Substitutions in an antibody Fv modelled against a Nostocales DUF86 domain-containing protein

Target sequence: MKQTTLDALLRVYVKLEEIIRELYNLADDAVDRGDYDDASLLQARANILYEQMENIDVIISELGG

Starting Fv sequence: VH: QVQLVQSGAEVKKPGSSVKVSCKASGGNFSIHYLSWVRQAPGQGLEWMGWIIPLIDTTNYAQKFQGRVIITADESSNTAYMELNSLKSEDTAVYYCAKDPLRLRSDSSSYSIYAFAIWGQGTMVTVSS VL: DIVLTQTPLSLPVSLGDQASISCRSSQSVEPDSPYRQLHWYLQKPGQSPKLLIYKISNRFSGVPDRFSGSGSGTDFTLKISRVEAEDLGVYFCSQNYGSLDYTFGAGTKLELK

In silico complex, binder last:
């Protein structure tokens, strides 16, 4: 039961982390351009997704991953 | 309780290559970054790059781009760093290191991208 | 790209002294991001580096409370309230940045007078 779910969560975790990392990079690029409103928007969205990634990490730990 | 154990010291000639191994025990090898950091004698630390083993994604420091290859073998929980076209200035101790694997004894320690776990280091000497 | 400037490069002390080590970054750690954080390491002679402080001010597990980190923006400080013999060695600040690249300061050697 849990091994196939663990495998799926591992793949979701790494893909989500890649997306989140890109969002923070885009926010940094916006800061470099002086687009501070855009930077704030991107960071706010990235922060929300980062919390969900951390929740998945907890679930992975509970399933022995 | 994650441990990183590296391969032994090597002596190499200029122009050759070296491949250092780093075996992880405990923790989840596949989804967390594993980095390589080197230190020339009497010098500071230089980050070389990292790998995410599950998806075989790497990121290399600009200084080493084109000369370093970082790989991983999930079946043996072992990462490798290969440095090509060795020069005398590549003489250094080479470390593998990784962020803490789930050291969340409380909720305040989420997601640390810092090197909490280090291998013992591998001395690579490049001399003619 | 990112340069971390540590001062002093050598810090002679007597045991029991307070020690203060500075790290200045060419890129701000603000606004807060997991991929833009400032850390401190200690390397004792003949040993691998060890993490002391992560994310400016958080002591890593097992690190004595005589170590404290502070700072914001581009200016950061590591303080040791009462130096003990086991604290001698080289202290490095480090910052992650960009797509999770890392850089280190040149180090500050804490040594006996």
């Amino acid at each position: 039961m849990k091994q196939t779910t663990l495998d799926a969560l591992l793949r979701v975790y790494v893909k989500l982390e890649e997306i989140i990392r890109e969002l923070y990079n885009l926010a940094d690029d916006a800061v470099d351009r002086g687009d501070y409103d855009d930077a704030s928007l991107l960071q706010a969205r990235a922060n929300i997704l980062y919390e969900q990634m951390e929740n998945i990490d907890v679930i992975i730990s509970e399933l022995g991953g | 309780q994650v441990q990183l154990v590296q391969s032994g010291a090597e002596v190499k000639k200029p122009g050759s290559s070296v491949k250092v191994s780093c075996k992880a025990s405990g923790g989840n090898f596949s989804i967390h970054y594993l980095s390589w950091v080197r230190q020339a004698p009497g010098q500071g630390l230089e980050w070389m790059g990292w790998i995410i083993p599950l998806i075989d994604t790497t990121n290399y420091a600009q200084k080493f781009q084109g000369r370093v290859i970082i790989t991983a073998d999930e079946s043996s929980n072992t990462a490798y760093m290969e440095l090509n076209s060795l020069k005398s200035e590549d003489t250094a101790v080479y470390y593998c290191a990784k962020d803490p694997l789930r050291l969340r004894s409380d909720s305040s320690s989420y997601s640390i991208y810092a090197f909490a776990i280090w291998g013992q280091g591998t001395m690579v000497t490049v001399s003619s | 790209d990112i340069v971390l400037t540590q001062t002093p490069l050598s810090l002679p002390v007597s045991l029991g002294d307070q020690a203060s080590i500075s790290c200045r970054s060419s890129q701000s750690v603000e606004p807060d991001s997991p991929y833009r954080q400032l850390h401190w390491y200690l390397q004792k002679p003949g040993q691998s580096p060890k993490l002391l402080i992560y994310k400016i001010s958080n002591r890593f597990s097992g690190v004595p409370d005589r170590f404290s980190g502070s700072g914001s923006g581009t200016d950061f400080t590591l303080k040791i309230s009462r130096v003990e013999a086991e604290d001698l060695g080289v202290y490095f600040c480090s910052q992650n940045y960009g797509s999770l690249d890392y850089t280190f300061g040149a180090g500050t050697k804490l040594e006996l007078k």

The site was a largely helical surface combining nonpolar and aromatic residues (L10, Y13, I20, Y24, Y50) with charged ones (E17, R21, D28). Binder residues carry H: or L: for the heavy or light chain, numbered sequentially along each, and target residues have no prefix. All structures and binding effects here were predicted, not measured. Each design was built on and compared with the best so far, termed the working design.

Design 1, H:W50Y with L:S33N, pushed predicted binding downward. H:W50 in CDR-H2 had rested against R21, and L:S33 in CDR-L1 against Y24. A smaller ring may have covered the arginine less well, but the variant had no reliable pose, and the starting design was kept.

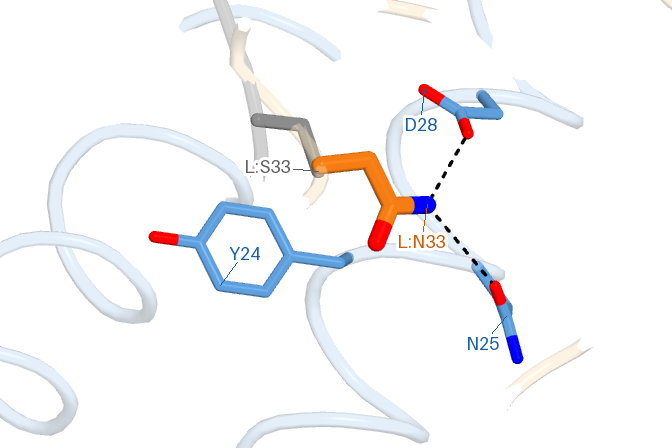
L:S33N near Y24, N25 and D28, with the old side chain gray, the new one orange and target residues blue. Here and below, any dashes link polar atoms that lie close in one sampled model; only those that persist from model to model count as bonds in the text.

Under design 2, which combined H:I31L, H:Y113Q and L:Y35H, interaction with the target was predicted to be disfavoured. H:I31 in CDR-H1 had contacted L10, Y13 and V14, while H:Y113 in CDR-H3 only grazed the target. L:Y35 had hydrogen-bonded to E17 and lain against I20, R21, Y24 and Y50. The smaller, more polar histidine may have filled that space poorly, although the new pose was uncertain.

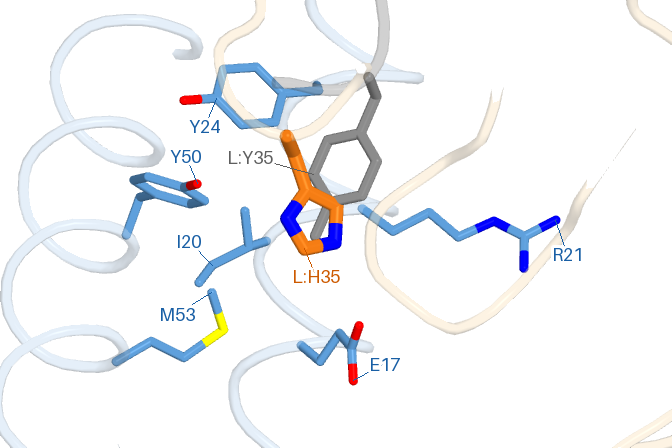
L:Y35H among E17, I20, R21, Y24 and Y50.

Once H:N28D, H:Y113E and L:S99T were introduced in design 3, the Fv became a much weaker predicted binder. H:N28 had hydrogen-bonded to the G65 backbone, and L:S99 in CDR-L3 to N25. No dependable pose emerged, but new carboxylates near the target's C-terminus and E17 could have been repelled.

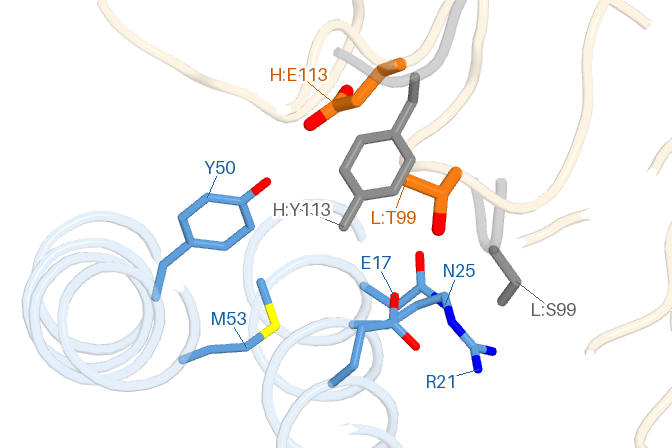
L:S99T and H:Y113E laid onto the earlier pose, near E17, N25 and Y50.

In terms of predicted binding, design 4, H:I52T with L:S33G, was a step backward. H:I52 had lightly touched V14 and R21, and L:S33 had met Y24. Both substitutions removed bulk, and glycine may have loosened CDR-L1, but the pose was too uncertain to confirm either cause.

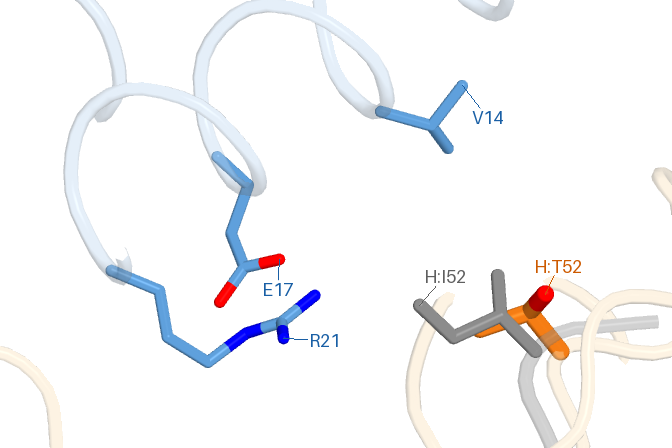
H:I52T laid onto the earlier pose, near V14, E17 and R21.

Relative to the working design, H:R104K with L:Y35E (design 5) weakened the modelled association. H:R104 had formed a salt bridge with D57, and lysine preserved its charge. Glutamate, however, replaced a well-packed ring with an acid near E17. That seemed the likelier cost, though no trustworthy pose was obtained.

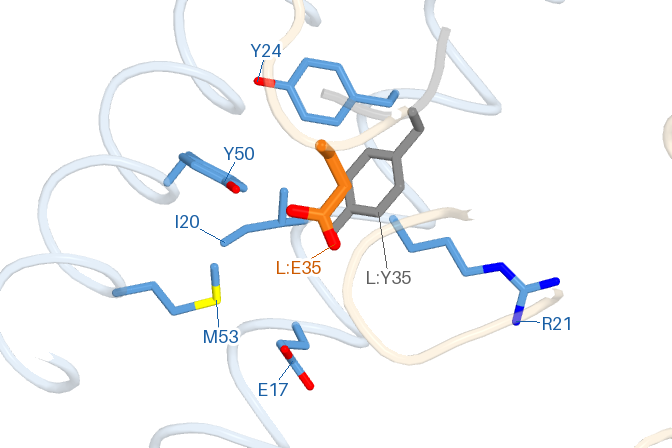
L:Y35E among E17, I20, R21, Y24 and Y50.

Design 6, comprising H:L54H, L:Y97F and L:L100K, pushed predicted binding upward and became the working design. The pose shifted. H:L54 had contacted L10 and R11, whereas histidine met L6 and L10. L:Y97 had made no stable contact, but phenylalanine packed against R21, Y24 and N25 and formed a backbone hydrogen bond to R21. L:K100 lay against R21, which leucine had only brushed, despite their like charges.

In the new pose, H:I31 exchanged V14 for L6 and G64, while H:Y33 gained packing on Y13 but lost packing on E17 and its bond to R21. Better nonpolar packing may have driven the gain, which could not be credited to one substitution.

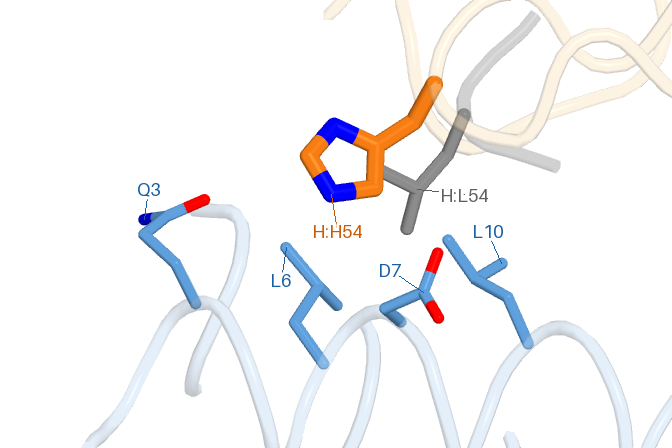
H:L54H near L6, D7 and L10, with the old binder laid onto the new pose.

Under design 7, carrying H:Y33F, H:Y110A and L:G98S, the modelled interaction was disfavoured. H:F33 still met Y13 but lacked the hydroxyl that had bonded to E17. H:Y110 had covered Y50 and E51, whereas alanine scarcely reached E54. Position L:98 grazed E17 before and after. The heavy-chain losses probably outweighed new contacts from H:H54 to D7 and H:Y113 to Y13.

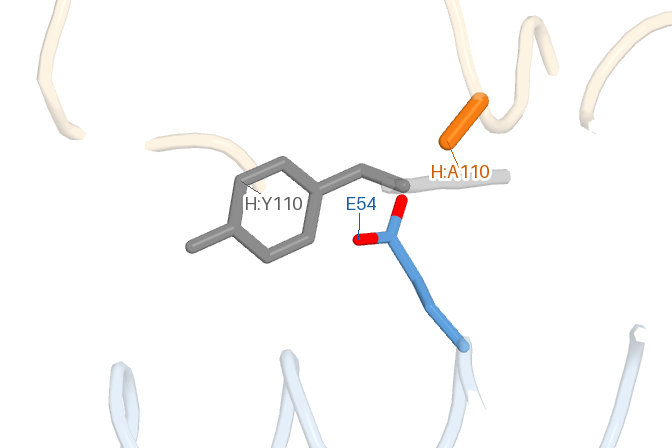
H:Y110A near E54, with the old binder laid onto the new pose.

With H:Y110R and L:E30N introduced, design 8 was predicted to bind about as tightly as the working design. Arginine packed against E54 in place of Y50 and E51, and L:30 made no lasting contact in either form. Gains elsewhere, at Y13 and Y24, may have offset lost polar contacts with R21 and Y50. The pair was not retained.

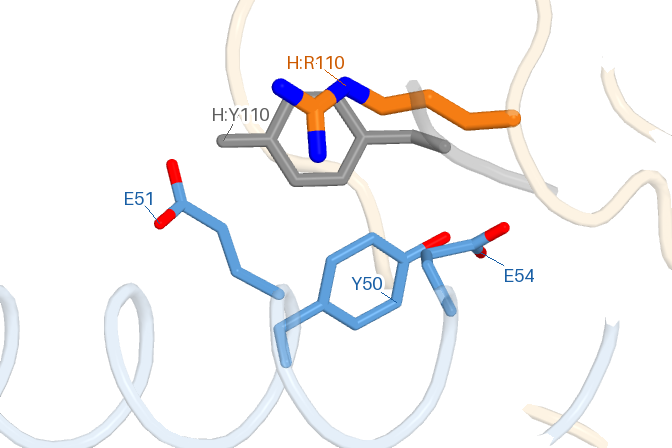
H:Y110R near Y50, E51 and E54.

For predicted binding, design 9, H:R104Y with H:Y110R, was neither a clear gain nor a clear loss. H:R104 had only skimmed V58 in the shifted pose, so little was lost when tyrosine failed to engage. H:R110 now lay against V58, suggesting that this position could accommodate a long side chain without a fixed partner. The working design stood.

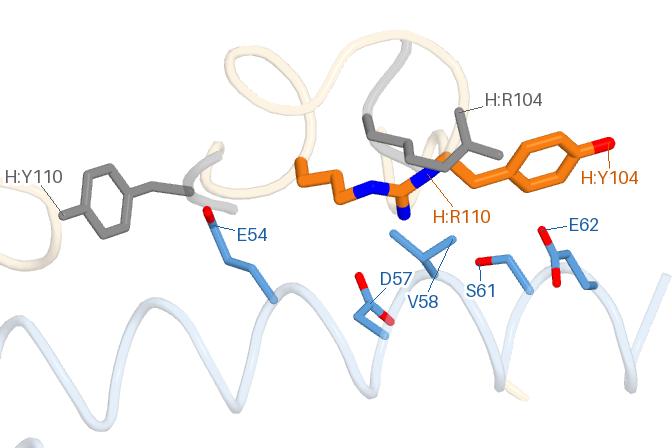
H:Y110R and H:R104Y near E54, D57 and V58, with the old binder laid onto the new pose.

Relative to the working design, H:I31R, H:Y113N and L:Y35F (design 10) left the computed association essentially unaltered and were not kept. H:R31 retained L6, I60 and G64, lost L10 and added a hydrogen bond to the G64 backbone. H:N113 gave up only light contacts. L:F35 lost the hydrogen bonds to E17 but kept all its packing partners, suggesting that the ring mattered more than the hydroxyl.

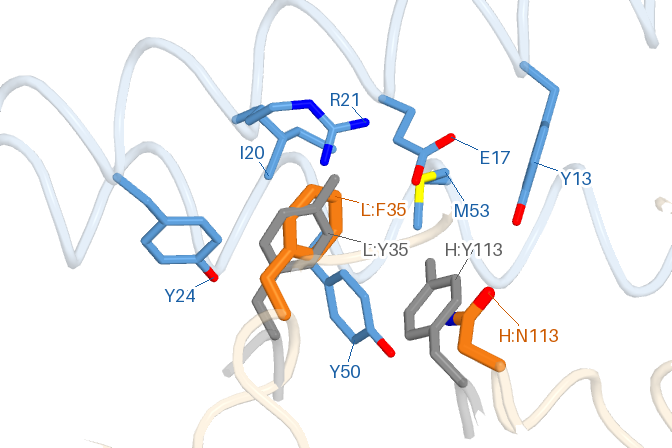
L:Y35F and H:Y113N near Y13, E17, Y24 and Y50.

Design 11, H:N28L with L:P34L, pushed predicted binding sharply downward. H:N28 had hydrogen-bonded to the G64 backbone, which a leucine side chain cannot do. L:P34 had packed against Y50 and bonded to it through the backbone, and proline probably also held the loop beside L:Y35 in shape. The variant's own contacts could not be established.

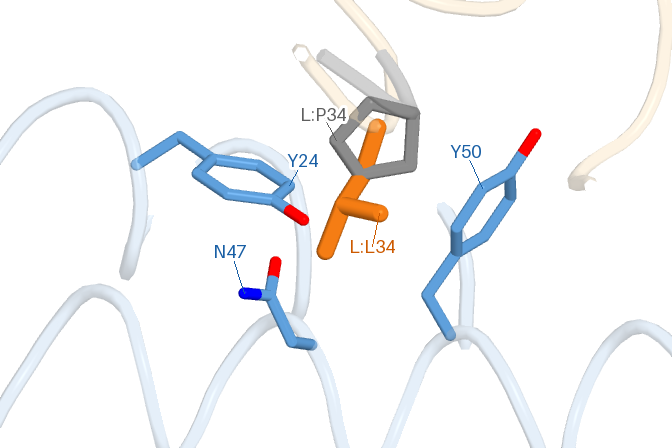
L:P34L laid onto the earlier pose, near Y24, N47 and Y50.

Under design 12, L:D32N with L:S33N, the modelled interaction was favoured, and this became the working design. Neither original residue had held a steady contact in the shifted pose. L:N33 packed against Y24 and D28 and hydrogen-bonded to D28, while L:N32 brushed Y24, Q43 and N47. H:Y113 gained hydrogen bonds to Y13 and E17, although contacts with Y50, E51 and E54 were lost elsewhere. Neutral amides plausibly suited the acidic D28 region. L:S33N had also appeared in design 1, so its effect may have depended on the pose or the accompanying substitution.

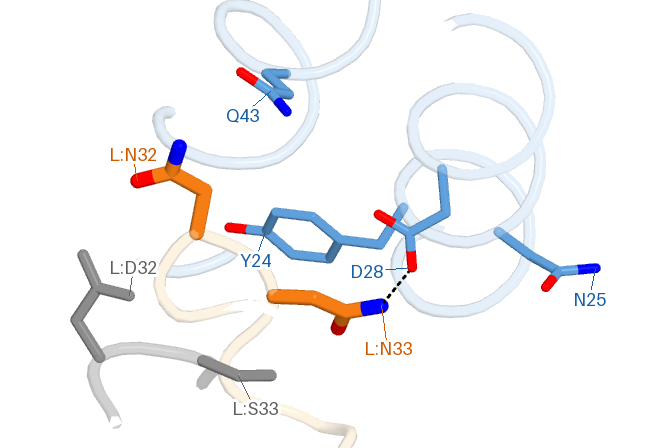
L:S33N and L:D32N near Y24, D28 and Q43, with the old binder laid onto the new pose.

Once H:N28A and L:N32D were introduced in design 13, the Fv became a weaker predicted binder. Alanine lost the hydrogen bond to G64. The restored aspartate still grazed Y24 and Q43 but not N47, and returned negative charge to the loop facing D28. H:Y113 also lost its bond to E17. Either substitution could have been responsible.

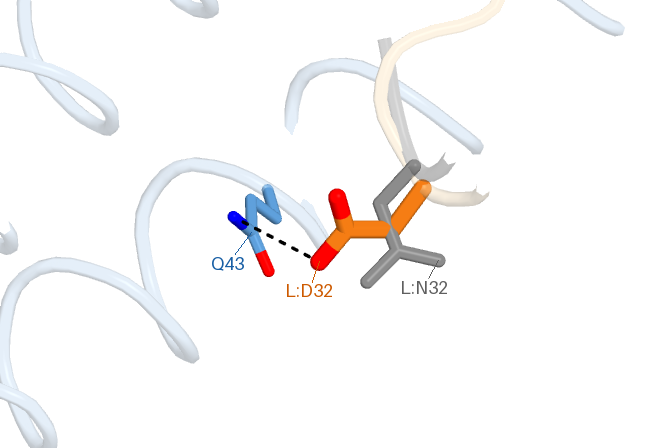
L:N32D beside Q43.

In terms of predicted binding, design 14, H:S108L with L:E30N, was an improvement and became the working design. Neither serine nor leucine at H:108 engaged the target consistently. L:E30 had by now come to rest against D28, and asparagine kept that contact while replacing a like charge with a hydrogen bond. This was the likelier source of the gain, and would explain why design 8, where L:30 was not engaged, showed none.

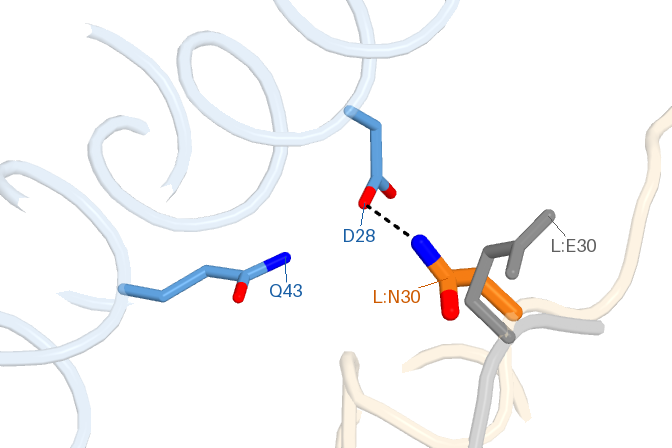
L:E30N near D28 and Q43.

Relative to the working design, H:S109N with L:Y35W (design 15) greatly weakened the modelled association. H:109 lost only a marginal contact with E54. Tryptophan kept E17, I20, R21 and Y50 but exchanged Y24 for M53. Although L:F97 picked up Y24, H:Y113 lost its hydrogen bond and packing with E17. The larger ring may have crowded a space suited to tyrosine or phenylalanine.

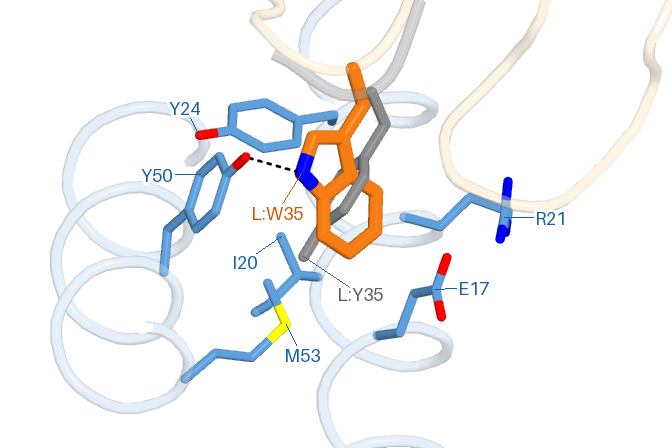
L:Y35W among E17, I20, R21, Y24, Y50 and M53.

Design 16, H:Y113F with L:K100D, moved predicted binding in neither direction and was not retained. H:F113 still packed against E17 but lost the hydrogen bonds to Y13 and E17. L:D100 replaced the like-charge pairing at R21 with a salt bridge. The effects may have cancelled, or both may have been small.

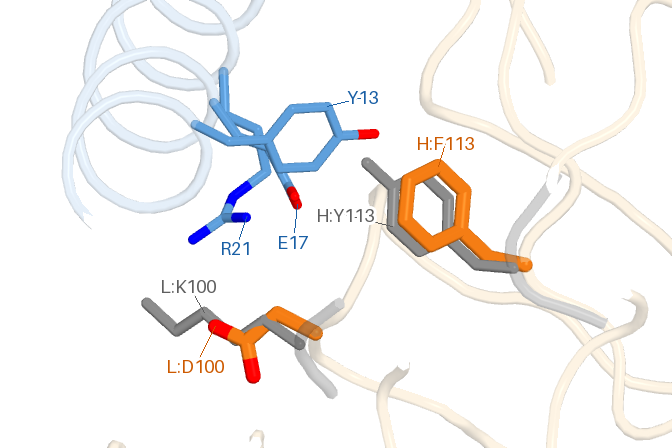
H:Y113F and L:K100D near Y13, E17 and R21.

Design 14 was the best overall. It carried H:L54H, H:S108L, L:E30N, L:D32N, L:S33N, L:Y97F and L:L100K, and was predicted to bind far better than the starting Fv, with moderate confidence in the interface.

Final Fv sequence: VH: QVQLVQSGAEVKKPGSSVKVSCKASGGNFSIHYLSWVRQAPGQGLEWMGWIIPHIDTTNYAQKFQGRVIITADESSNTAYMELNSLKSEDTAVYYCAKDPLRLRSDSLSYSIYAFAIWGQGTMVTVSS VL: DIVLTQTPLSLPVSLGDQASISCRSSQSVNPNNPYRQLHWYLQKPGQSPKLLIYKISNRFSGVPDRFSGSGSGTDFTLKISRVEAEDLGVYFCSQNFGSKDYTFGAGTKLELK

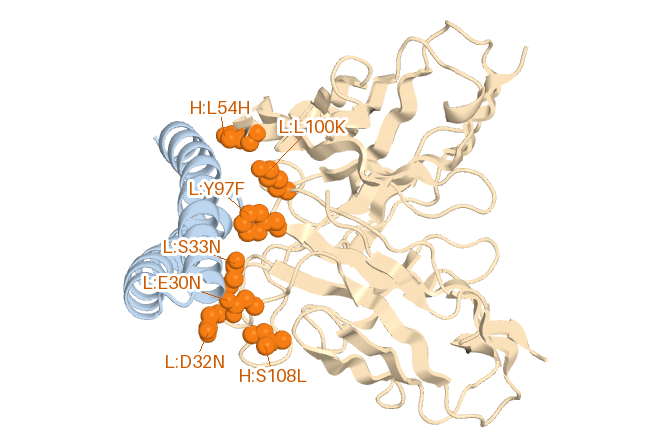
The final complex, with the target pale blue, the binder pale orange and side chains differing from the start as orange spheres.

Because substitutions were always combined, the preferences at individual positions remained inferences. The predictions favoured tyrosine or phenylalanine at L:35, set among E17, I20, R21, Y24 and Y50 and flanked by L:P34, with L:F97 against R21 and N25. They also favoured neutral amides at L:30, L:32 and L:33, facing D28, Y24 and Q43. On the heavy chain, H:I31, H:I52, H:H54 and H:I55 supplied packing around L6 and L10, while H:N28 bonded to the G64 backbone and the hydroxyls of H:Y33 and H:Y113 to E17.

Changes at H:104, H:113 and L:100 could be tolerated, as could arginine at H:31 or H:110. The predictions argued against acids facing D28, histidine, glutamate or tryptophan at L:35, replacement of H:N28 or L:P34, and probably glutamate at H:113 or alanine at H:110.